The target was a bacterial DUF5615 domain-containing protein, or possibly one domain of it. The site lay across helices, a strand and neighbouring loops, where nonpolar side chains were bordered by polar and charged ones.

Target sequence: MLSLLSDENFNGDIVRGLFLRQPNLDLLRVQDVGLREVDDPAILAWAAINGRILLTHDRATMPDFAYNRLVSGESMAGIFVVNDRMPIRQAIDELLLLIDCSEQAEWKGIVLYLPL

The starting binder, a nanobody of 125 residues: QVQLVETGGGLVQPGGSLRLSCTASGFTFSSNGMNWVRQAPGKGLEWLSGINDDGDYIYYADSVKGRFTISRDNAKNTLYLQMNSLQPDDTAVYFCAKPSSGTSERRRGDGPLIWGQGTQVTVSS

Structure prediction before any mutation:
Amino acid sequence: MLSLLSDENFNGDIVRGLFLRQPNLDLLRVQDVGLREVDDPAILAWAAINGRILLTHDRATMPDFAYNRLVSGESMAGIFVVNDRMPIRQAIDELLLLIDCSEQAEWKGIVLYLPL
Amino acid sequence: QVQLVETGGGLVQPGGSLRLSCTASGFTFSSNGMNWVRQAPGKGLEWLSGINDDGDYIYYADSVKGRFTISRDNAKNTLYLQMNSLQPDDTAVYFCAKPSSGTSERRRGDGPLIWGQGTQVTVSS
Repeated sequence: MLSLLSDENFNGDIVRGLFLRQPNLDLLRVQDVGLREVDDPAILAWAAINGRILLTHDRATMPDFAYNRLVSGESMAGIFVVNDRMPIRQAIDELLLLIDCSEQAEWKGIVLYLPL
Repeated sequence: QVQLVETGGGLVQPGGSLRLSCTASGFTFSSNGMNWVRQAPGKGLEWLSGINDDGDYIYYADSVKGRFTISRDNAKNTLYLQMNSLQPDDTAVYFCAKPSSGTSERRRGDGPLIWGQGTQVTVSS
């Protein structure tokens, strides 16, 4: 079981589908923890401090911020970059596979792209 | 039952200092990142600072960087915020906070962020 944080623009249908399949899912949304309108570097810092893997559709800039943290030696909890054009059922299935079959520590410092 | 209790607020003149404390119980404090947030009158929550579980990674918002210092004492289950060079814009209720680790930590009607009752800080001439 993983502890996750979804950014503000992450597809709500994916989040709802995950909770339908896993009612005990440990997923928080940035808008629900007081992080509305906070920039991407601050979201990554919050995720690192609070031990949460970030879910995002942003393949344009978020991976660059993550790599900048790693190069400068800053902590990073991990990022799953979900293609915003992948079928929602496939995204849910692949995320559930990761949630059920991996451990939080495996993803420290990792940028993972979906589809797998 | 998770409980967070903030103390140390009060009335202070511009340029003054205060030290806030947050005493935690009902969870393993040393395994959790902790945060300070504030809410000014008529405004939403502002994330000010965070510190990870063992204290080796710290974040400050630009609005408080250089003036505020977060720290923790895991032996005492206590989080601290040293606030220096306080200005009227710092007037707010200050809360320590953590994300809930599951539905068992959430109270009815609460969001996914757990915080205490807060402590009022007022900066005025």

All structures and binding outcomes described here were computed by a prediction model, and none was measured at the bench. Numbering is sequential along each chain and follows no antibody scheme.

At the start, the binder's framework Trp47 lay against target Leu35, Ala42, Ala45, Trp46 and Ile49, with Tyr57 and Tyr59 of CDR2 alongside. Asn35 of CDR1 hydrogen-bonded to target Asn50, while CDR3 reached target Asp32, Val33, Trp46, Asn50 and Arg52. Each step applied script-chosen changes to the reference, the best design up to that point.

## Step 1: Positions 103 and 113

With Thr103Pro and Leu113Tyr in CDR3, predicted binding was stronger. Leu113 had simply rested on target Val33. Tyrosine kept that contact, added packing against target Trp46, and hydrogen-bonded to both Trp46 and the Val33 backbone. Pro103 met target Asn24, where threonine had lacked a steady partner, and binder Trp47 gained a backbone-to-backbone hydrogen bond with target Gly34. A ring tipped with a hydroxyl plausibly suited this partly polar patch, though the changes were not tested separately. Both were carried forward.

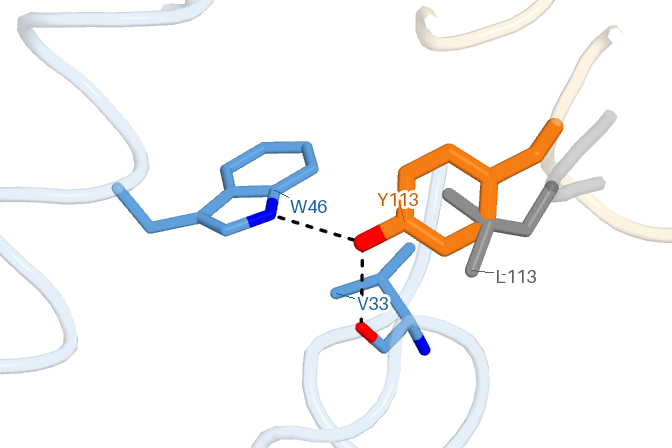
Leu113Tyr beside target Val33 and Trp46, with the old side chain gray, the new one orange and target residues blue. Throughout, dashed lines are the polar contacts of just the one model drawn; the text counts only contacts that most of the models share.

## Step 2: Positions 100 and 110

Ser100Ala with Asp110Gly scored above the reference, and both were kept. Alanine preserved serine's backbone hydrogen bond to target Arg52, and position 110 had no steady contact before or after. Binder Arg106 lost a salt bridge with target Asp26 and a hydrogen bond to the target Leu25 backbone, but also escaped the like charge of Arg52. Relief of that repulsion may have helped, although the contacts did not settle the cause.

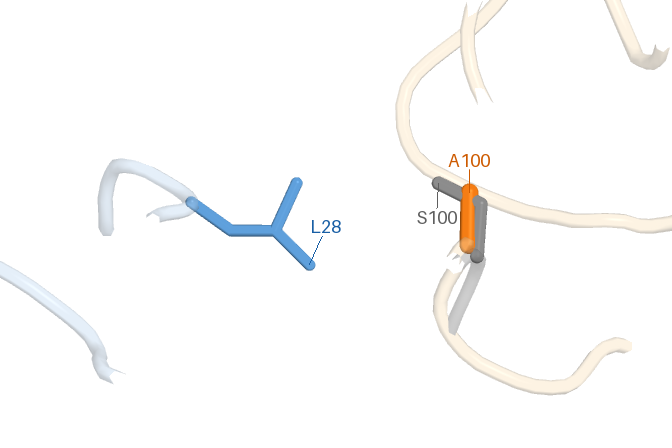
Ser100Ala, shown with target Leu28.

## Step 3: Positions 102, 112 and 113

Gly102His, Pro112Tyr and Tyr113Phe were together predicted to be severely damaging. His102 lost glycine's backbone hydrogen bond to target Asp26. Tyr112 kept target Asp32 but exchanged Val33 for Leu28. Phe113, lacking the hydroxyl, retained only packing on target Trp46. The missing hydrogen bonds offered a likely explanation.

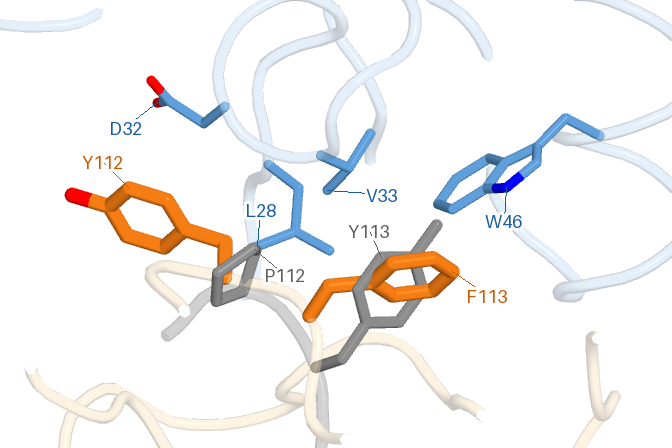
Tyr113Phe and Pro112Tyr with target Leu28, Asp32, Val33 and Trp46.

## Step 4: Positions 59, 103 and 112

The variant carrying Tyr59Leu, Pro103Ser and Pro112Leu was far inferior by the score. It could not be placed reliably, so its contacts were unknown. In the reference, Tyr59 had covered target Ala42 and Ala45, while the prolines touched target Asn24, Asp32 and Val33. Losing a broad ring and loosening CDR3 could each have contributed.

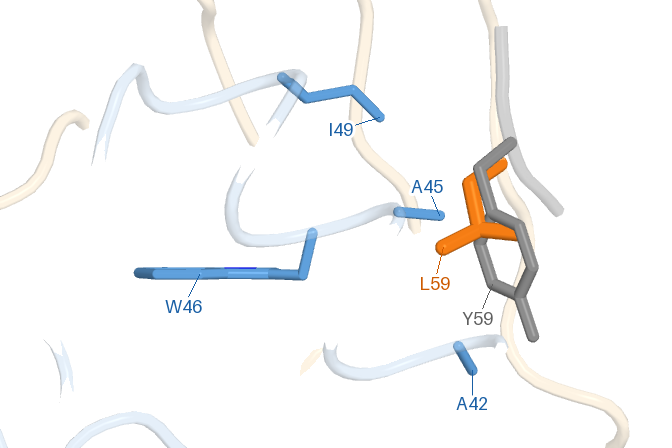
Tyr59Leu with target Ala42, Ala45, Trp46 and Ile49.

## Step 5: Positions 59 and 113

Tyr59Phe with Tyr113Trp was expected to reduce affinity. Phe59 still covered target Ala42 and Ala45. Trp113 kept tyrosine's packing and its bond to the target Val33 backbone, but not the hydrogen bond to target Trp46. Binder Trp47 also lost its backbone bond to target Gly34. An indole NH can only donate a hydrogen bond, whereas a hydroxyl can also accept one, which may have mattered.

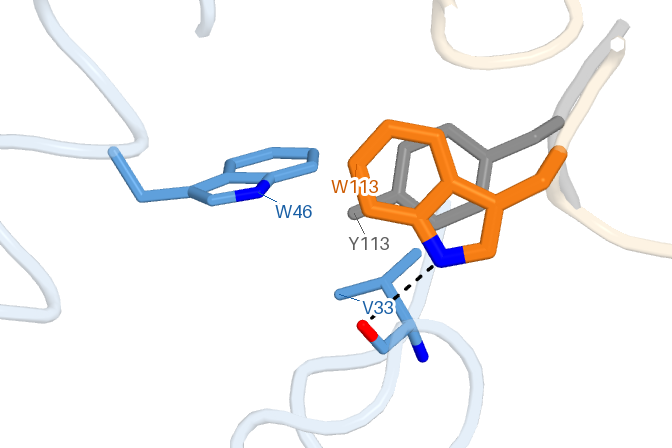
Tyr113Trp beside target Val33 and Trp46.

## Step 6: Positions 33 and 35

Predicted binding was much weaker after Gly33Tyr and Asn35Gly in CDR1, and no dependable arrangement of the complex emerged. Binder Gly33 had only grazed target Ile49 and Asn50, while Asn35 had hydrogen-bonded to the latter. Removing that amide, adding bulk nearby, or both may have spoiled the fit.

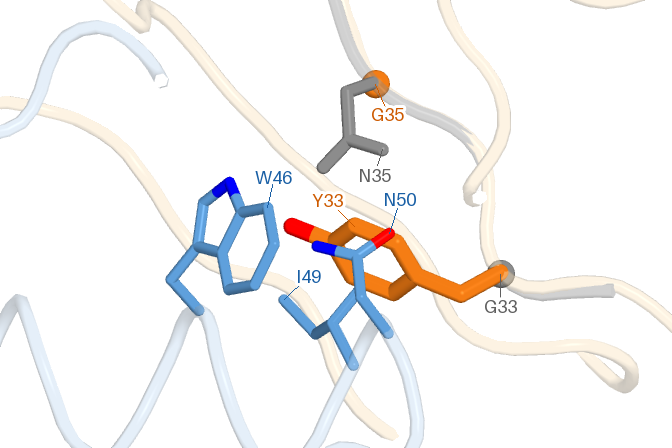
Gly33Tyr and Asn35Gly laid onto the reference pose, with target Trp46, Ile49 and Asn50.

## Step 7: Positions 34 and 102

Met34Phe with Gly102Asn scored far below the reference. Binder residue 34 remained marginal to target Ile49, but Asn102 lost the backbone hydrogen bond to target Asp26, as histidine had. Glycine adopts backbone angles that other residues resist, and this bond may have depended on them.

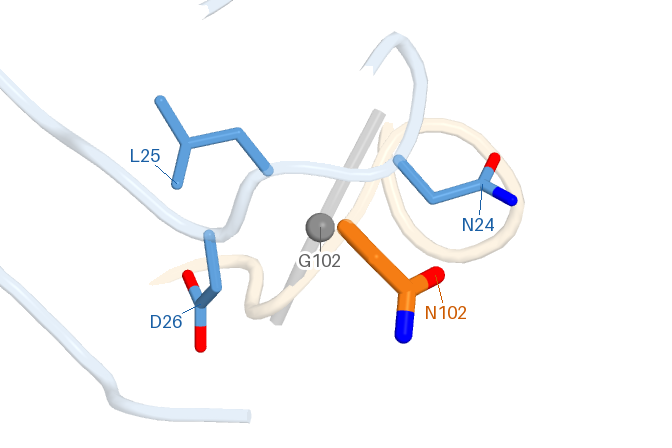
Gly102Asn with target Asn24, Leu25 and Asp26.

## Step 8: Positions 33 and 59

Gly33Tyr and Tyr59Trp were expected to reduce affinity sharply. Tyr33 pressed on target Ile49, Asn50 and Gly51, where glycine had made little contact, and Trp59 added target Ile49 to Ala42 and Ala45. Binder Tyr57, however, lost its packing on target Ala45 and Glu74. The larger rings may have crowded the interface despite touching more of it.

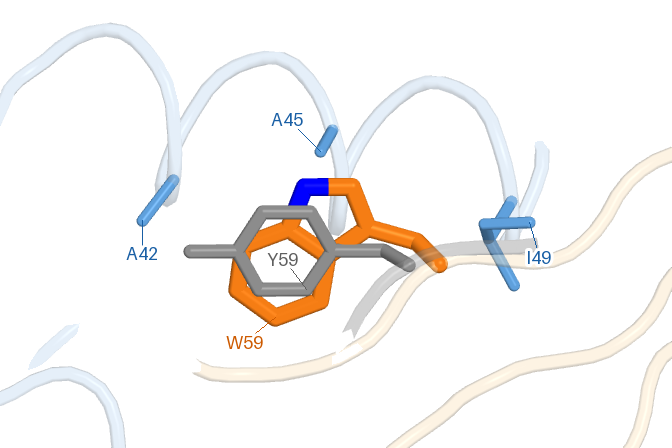
Tyr59Trp against target Ala42, Ala45 and Ile49.

## Step 9: Positions 35, 52 and 57

Asn35Glu, Asn52Ser and Tyr57His gave far weaker predicted binding, with no trustworthy placement. Binder Asn52 had only brushed target Ile49, but Asn35 had bonded to target Asn50, and Tyr57 had bonded to target Arg69 while lying on Ala45, Ile49 and Glu74. A charge at 35 and a shorter ring at 57 possibly disrupted these interactions.

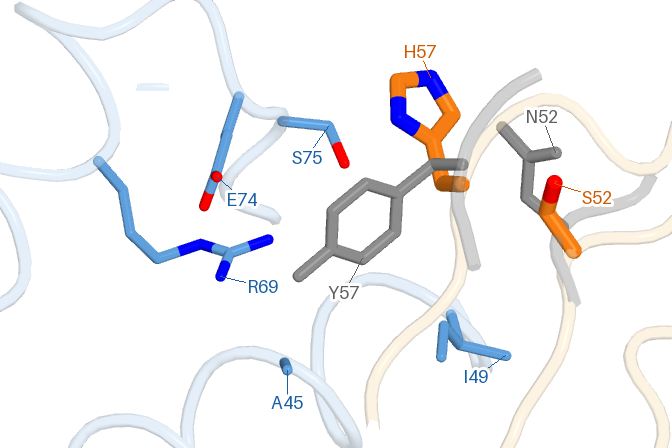
Tyr57His and Asn52Ser with target Ala45, Ile49, Arg69, Glu74 and Ser75.

## Step 10: Positions 57 and 101

By the score, Tyr57Ile with Ser101Val was inferior. Isoleucine held on to target Ile49 but gave up Ala45, Glu74 and the hydrogen bond to Arg69. Val101, like serine, scarcely reached target Asp26 and Arg52. The contacts therefore suggested that tyrosine's length and hydroxyl were the greater loss.

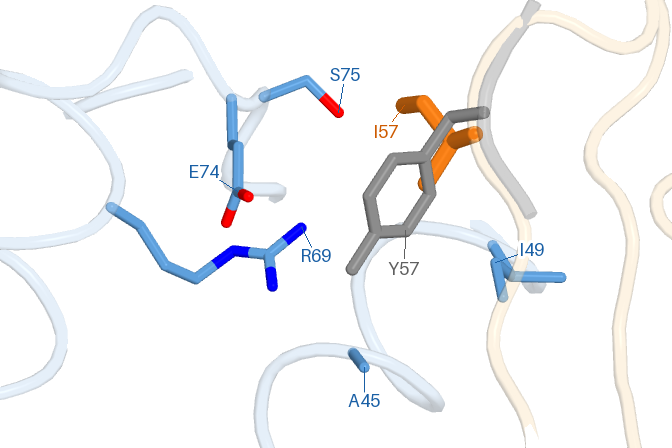
Tyr57Ile with target Ala45, Ile49, Arg69, Glu74 and Ser75.

## Step 11: Positions 33 and 113

Gly33Ile combined with Tyr113Trp was predicted to be highly damaging, and the binder's position became uncertain. Branched isoleucine may have been too bulky where glycine had skimmed target Ile49 and Asn50. Tryptophan may again have forfeited tyrosine's hydrogen bond to target Trp46.

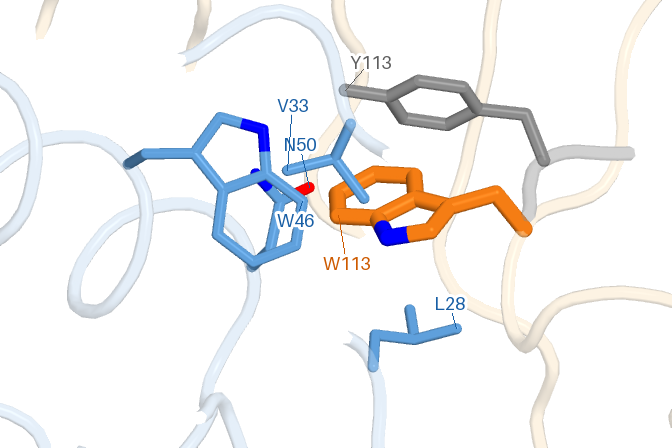
Tyr113Trp laid onto the reference pose, with target Leu28, Val33, Trp46 and Asn50.

## Step 12: Positions 53 and 113

After Asp53Trp and Tyr113Leu, the design scored far below the reference. Neither residue at 53 engaged the target steadily. Leu113 lost tyrosine's hydrogen bonds and its hold on target Trp46, and hardly met Val33. Binder Leu45 lost its packing on target Gly34, and Trp47 its backbone bond there. This partial reversal of step 1 suggested that Tyr113 also helped seat the framework.

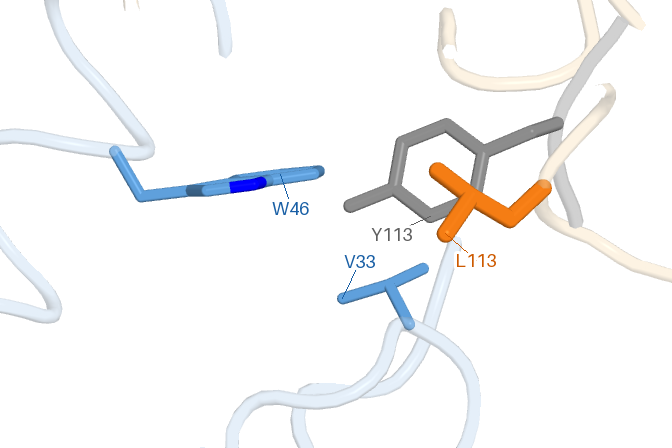
Tyr113Leu beside target Val33 and Trp46.

## Step 13: Positions 50 and 99

A large reduction in affinity was expected from Gly50Gln with Pro99Leu. The complex could not be modelled with confidence. Binder Gly50 had lain just within reach of target Ile49, and Pro99 had nestled against target Trp46 and Asn50, so longer side chains may have lacked room.

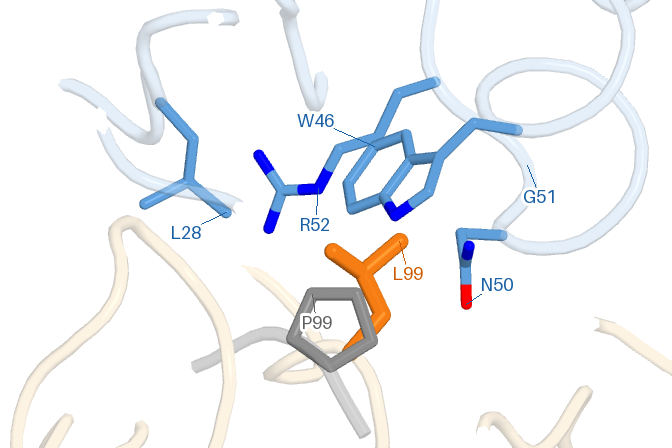
Pro99Leu laid onto the reference pose, with target Leu28, Trp46, Asn50, Gly51 and Arg52.

## Step 14: Positions 33, 58 and 109

Gly33Ala, Ile58Thr and Gly109Tyr were together predicted to be advantageous, and all entered the reference. Alanine turned glycine's glancing contact with target Ile49 into packing, while positions 58 and 109 remained without steady partners. Binder Tyr57 gained a hydrogen bond to target Glu74.

There were apparent costs: binder Trp47 and Tyr57 left target Ala45, Trp47 also left Ile49, and binder Asp62 approached the like charge of target Asp39. A methyl group plausibly filled a space too small for tyrosine or isoleucine, but its contribution was not isolated.

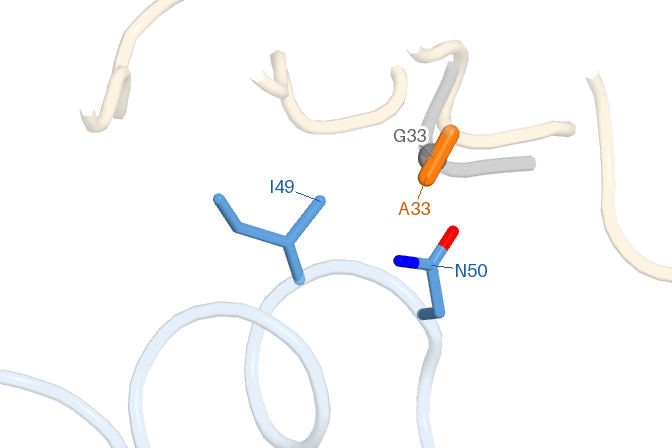
Gly33Ala beside target Ile49 and Asn50.

## Step 15: Positions 51 and 113

Ile51Val with Tyr113Trp was far inferior to the new reference by the score. Binder residue 51 stayed at the fringe of target Ile49. Trp113 again kept its packing and the bond to the target Val33 backbone, but lacked the hydrogen bond to target Trp46. Binder Tyr57 also parted from target Glu74. These losses probably contributed, without clearly explaining so large a drop.

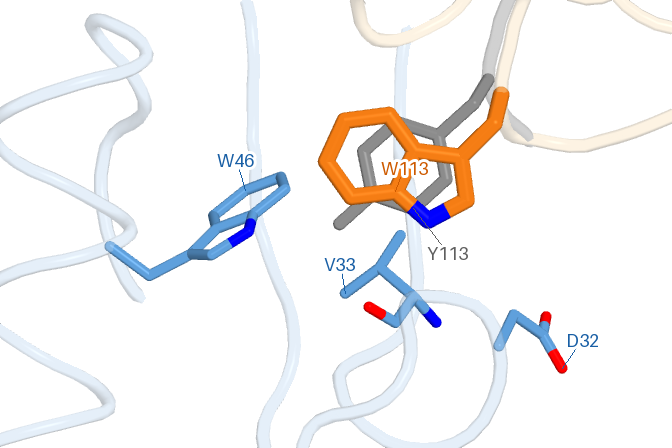
Tyr113Trp with target Asp32, Val33 and Trp46.

## Step 16: Positions 101, 106 and 113

Predicted binding was far weaker with Ser101Asn, Arg106Leu and Tyr113Trp, and no reliable docking resulted. Ser101 had been peripheral, but Arg106 had lain along target Leu28 and hydrogen-bonded to the target Leu27 backbone. Leucine has neither arginine's reach nor its polar tip, which may have compounded the loss of Tyr113.

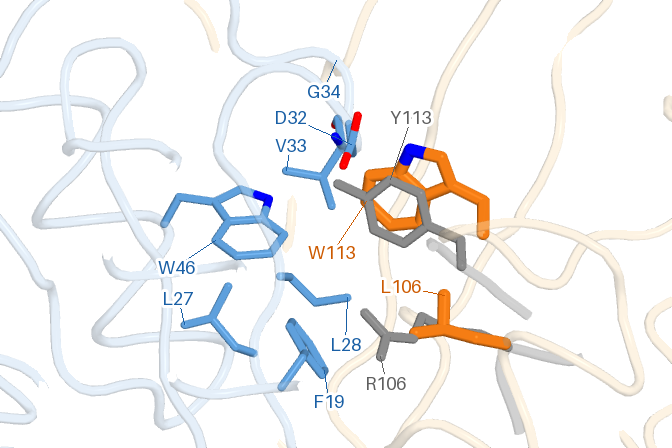
Tyr113Trp and Arg106Leu with target Phe19, Leu27, Leu28, Asp32, Val33, Gly34 and Trp46.

## Step 17: Positions 101, 102 and 113

The combination of Ser101Asn, Gly102Phe and Tyr113Asp scored far below the reference, and its binding geometry was unresolved. Beside the lightly engaged Ser101, it replaced the glycine that had bonded to target Asp26. It also put a short carboxylate where a ring had covered target Val33 and Trp46. Either could have been costly.

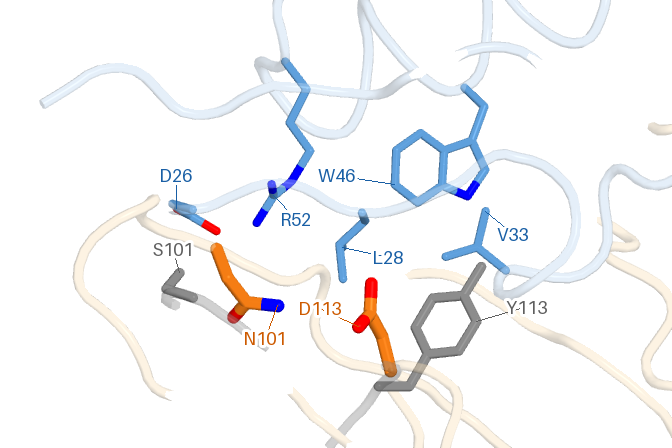
Tyr113Asp and Ser101Asn laid onto the reference pose, with target Asp26, Leu28, Val33, Trp46 and Arg52.

## The final design and the target's preferences

The best design came from step 14. It carried Gly33Ala, Ile58Thr, Ser100Ala, Thr103Pro, Gly109Tyr, Asp110Gly and Leu113Tyr, scored far above the start, and had a confidently predicted interface.

Final sequence: QVQLVETGGGLVQPGGSLRLSCTASGFTFSSNAMNWVRQAPGKGLEWLSGINDDGDYTYYADSVKGRFTISRDNAKNTLYLQMNSLQPDDTAVYFCAKPASGPSERRRYGGPYIWGQGTQVTVSS

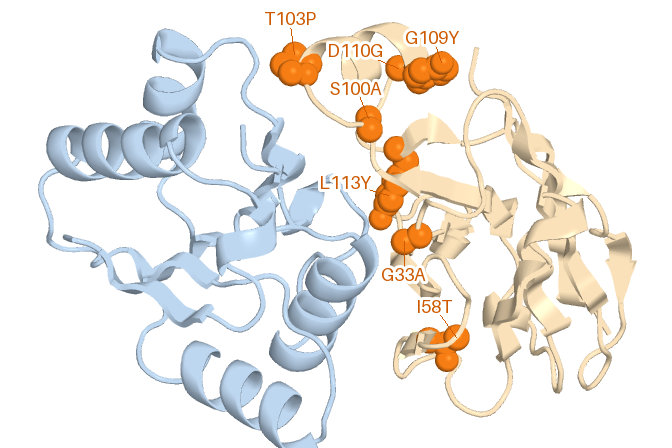
The whole final complex, with the target pale blue, the binder pale orange and side chains that differ from the start as orange spheres.

The predictions favored tyrosine where a ring could pack and a hydroxyl could bond: at binder position 113, against target Val33 and Trp46, and at 57, against target Ile49, Arg69 and Glu74. Binder Tyr59 covered target Ala42 and Ala45, while the nonpolar framework residues Leu45 and Trp47 held the loop around target Gly34.

Facing target Trp46, Ile49 and Asn50, the favored binder residues were compact: alanine at 33, a neutral amide at 35, glycine at 50 and proline at 99. Further along CDR3, the best design used the backbones of Ala100 and Gly102 to bond to target Arg52 and Asp26, prolines at 103 and 112 for packing, and the long Arg106 to reach target Leu27 and Leu28.

The predictions disfavored variants with bulk at binder position 33, a side chain at 102, or a replacement for the tyrosine at 57, 59 or 113, even an aromatic one. Because changes always came in groups, these preferences remained inferences, with the most consistent support for Tyr113.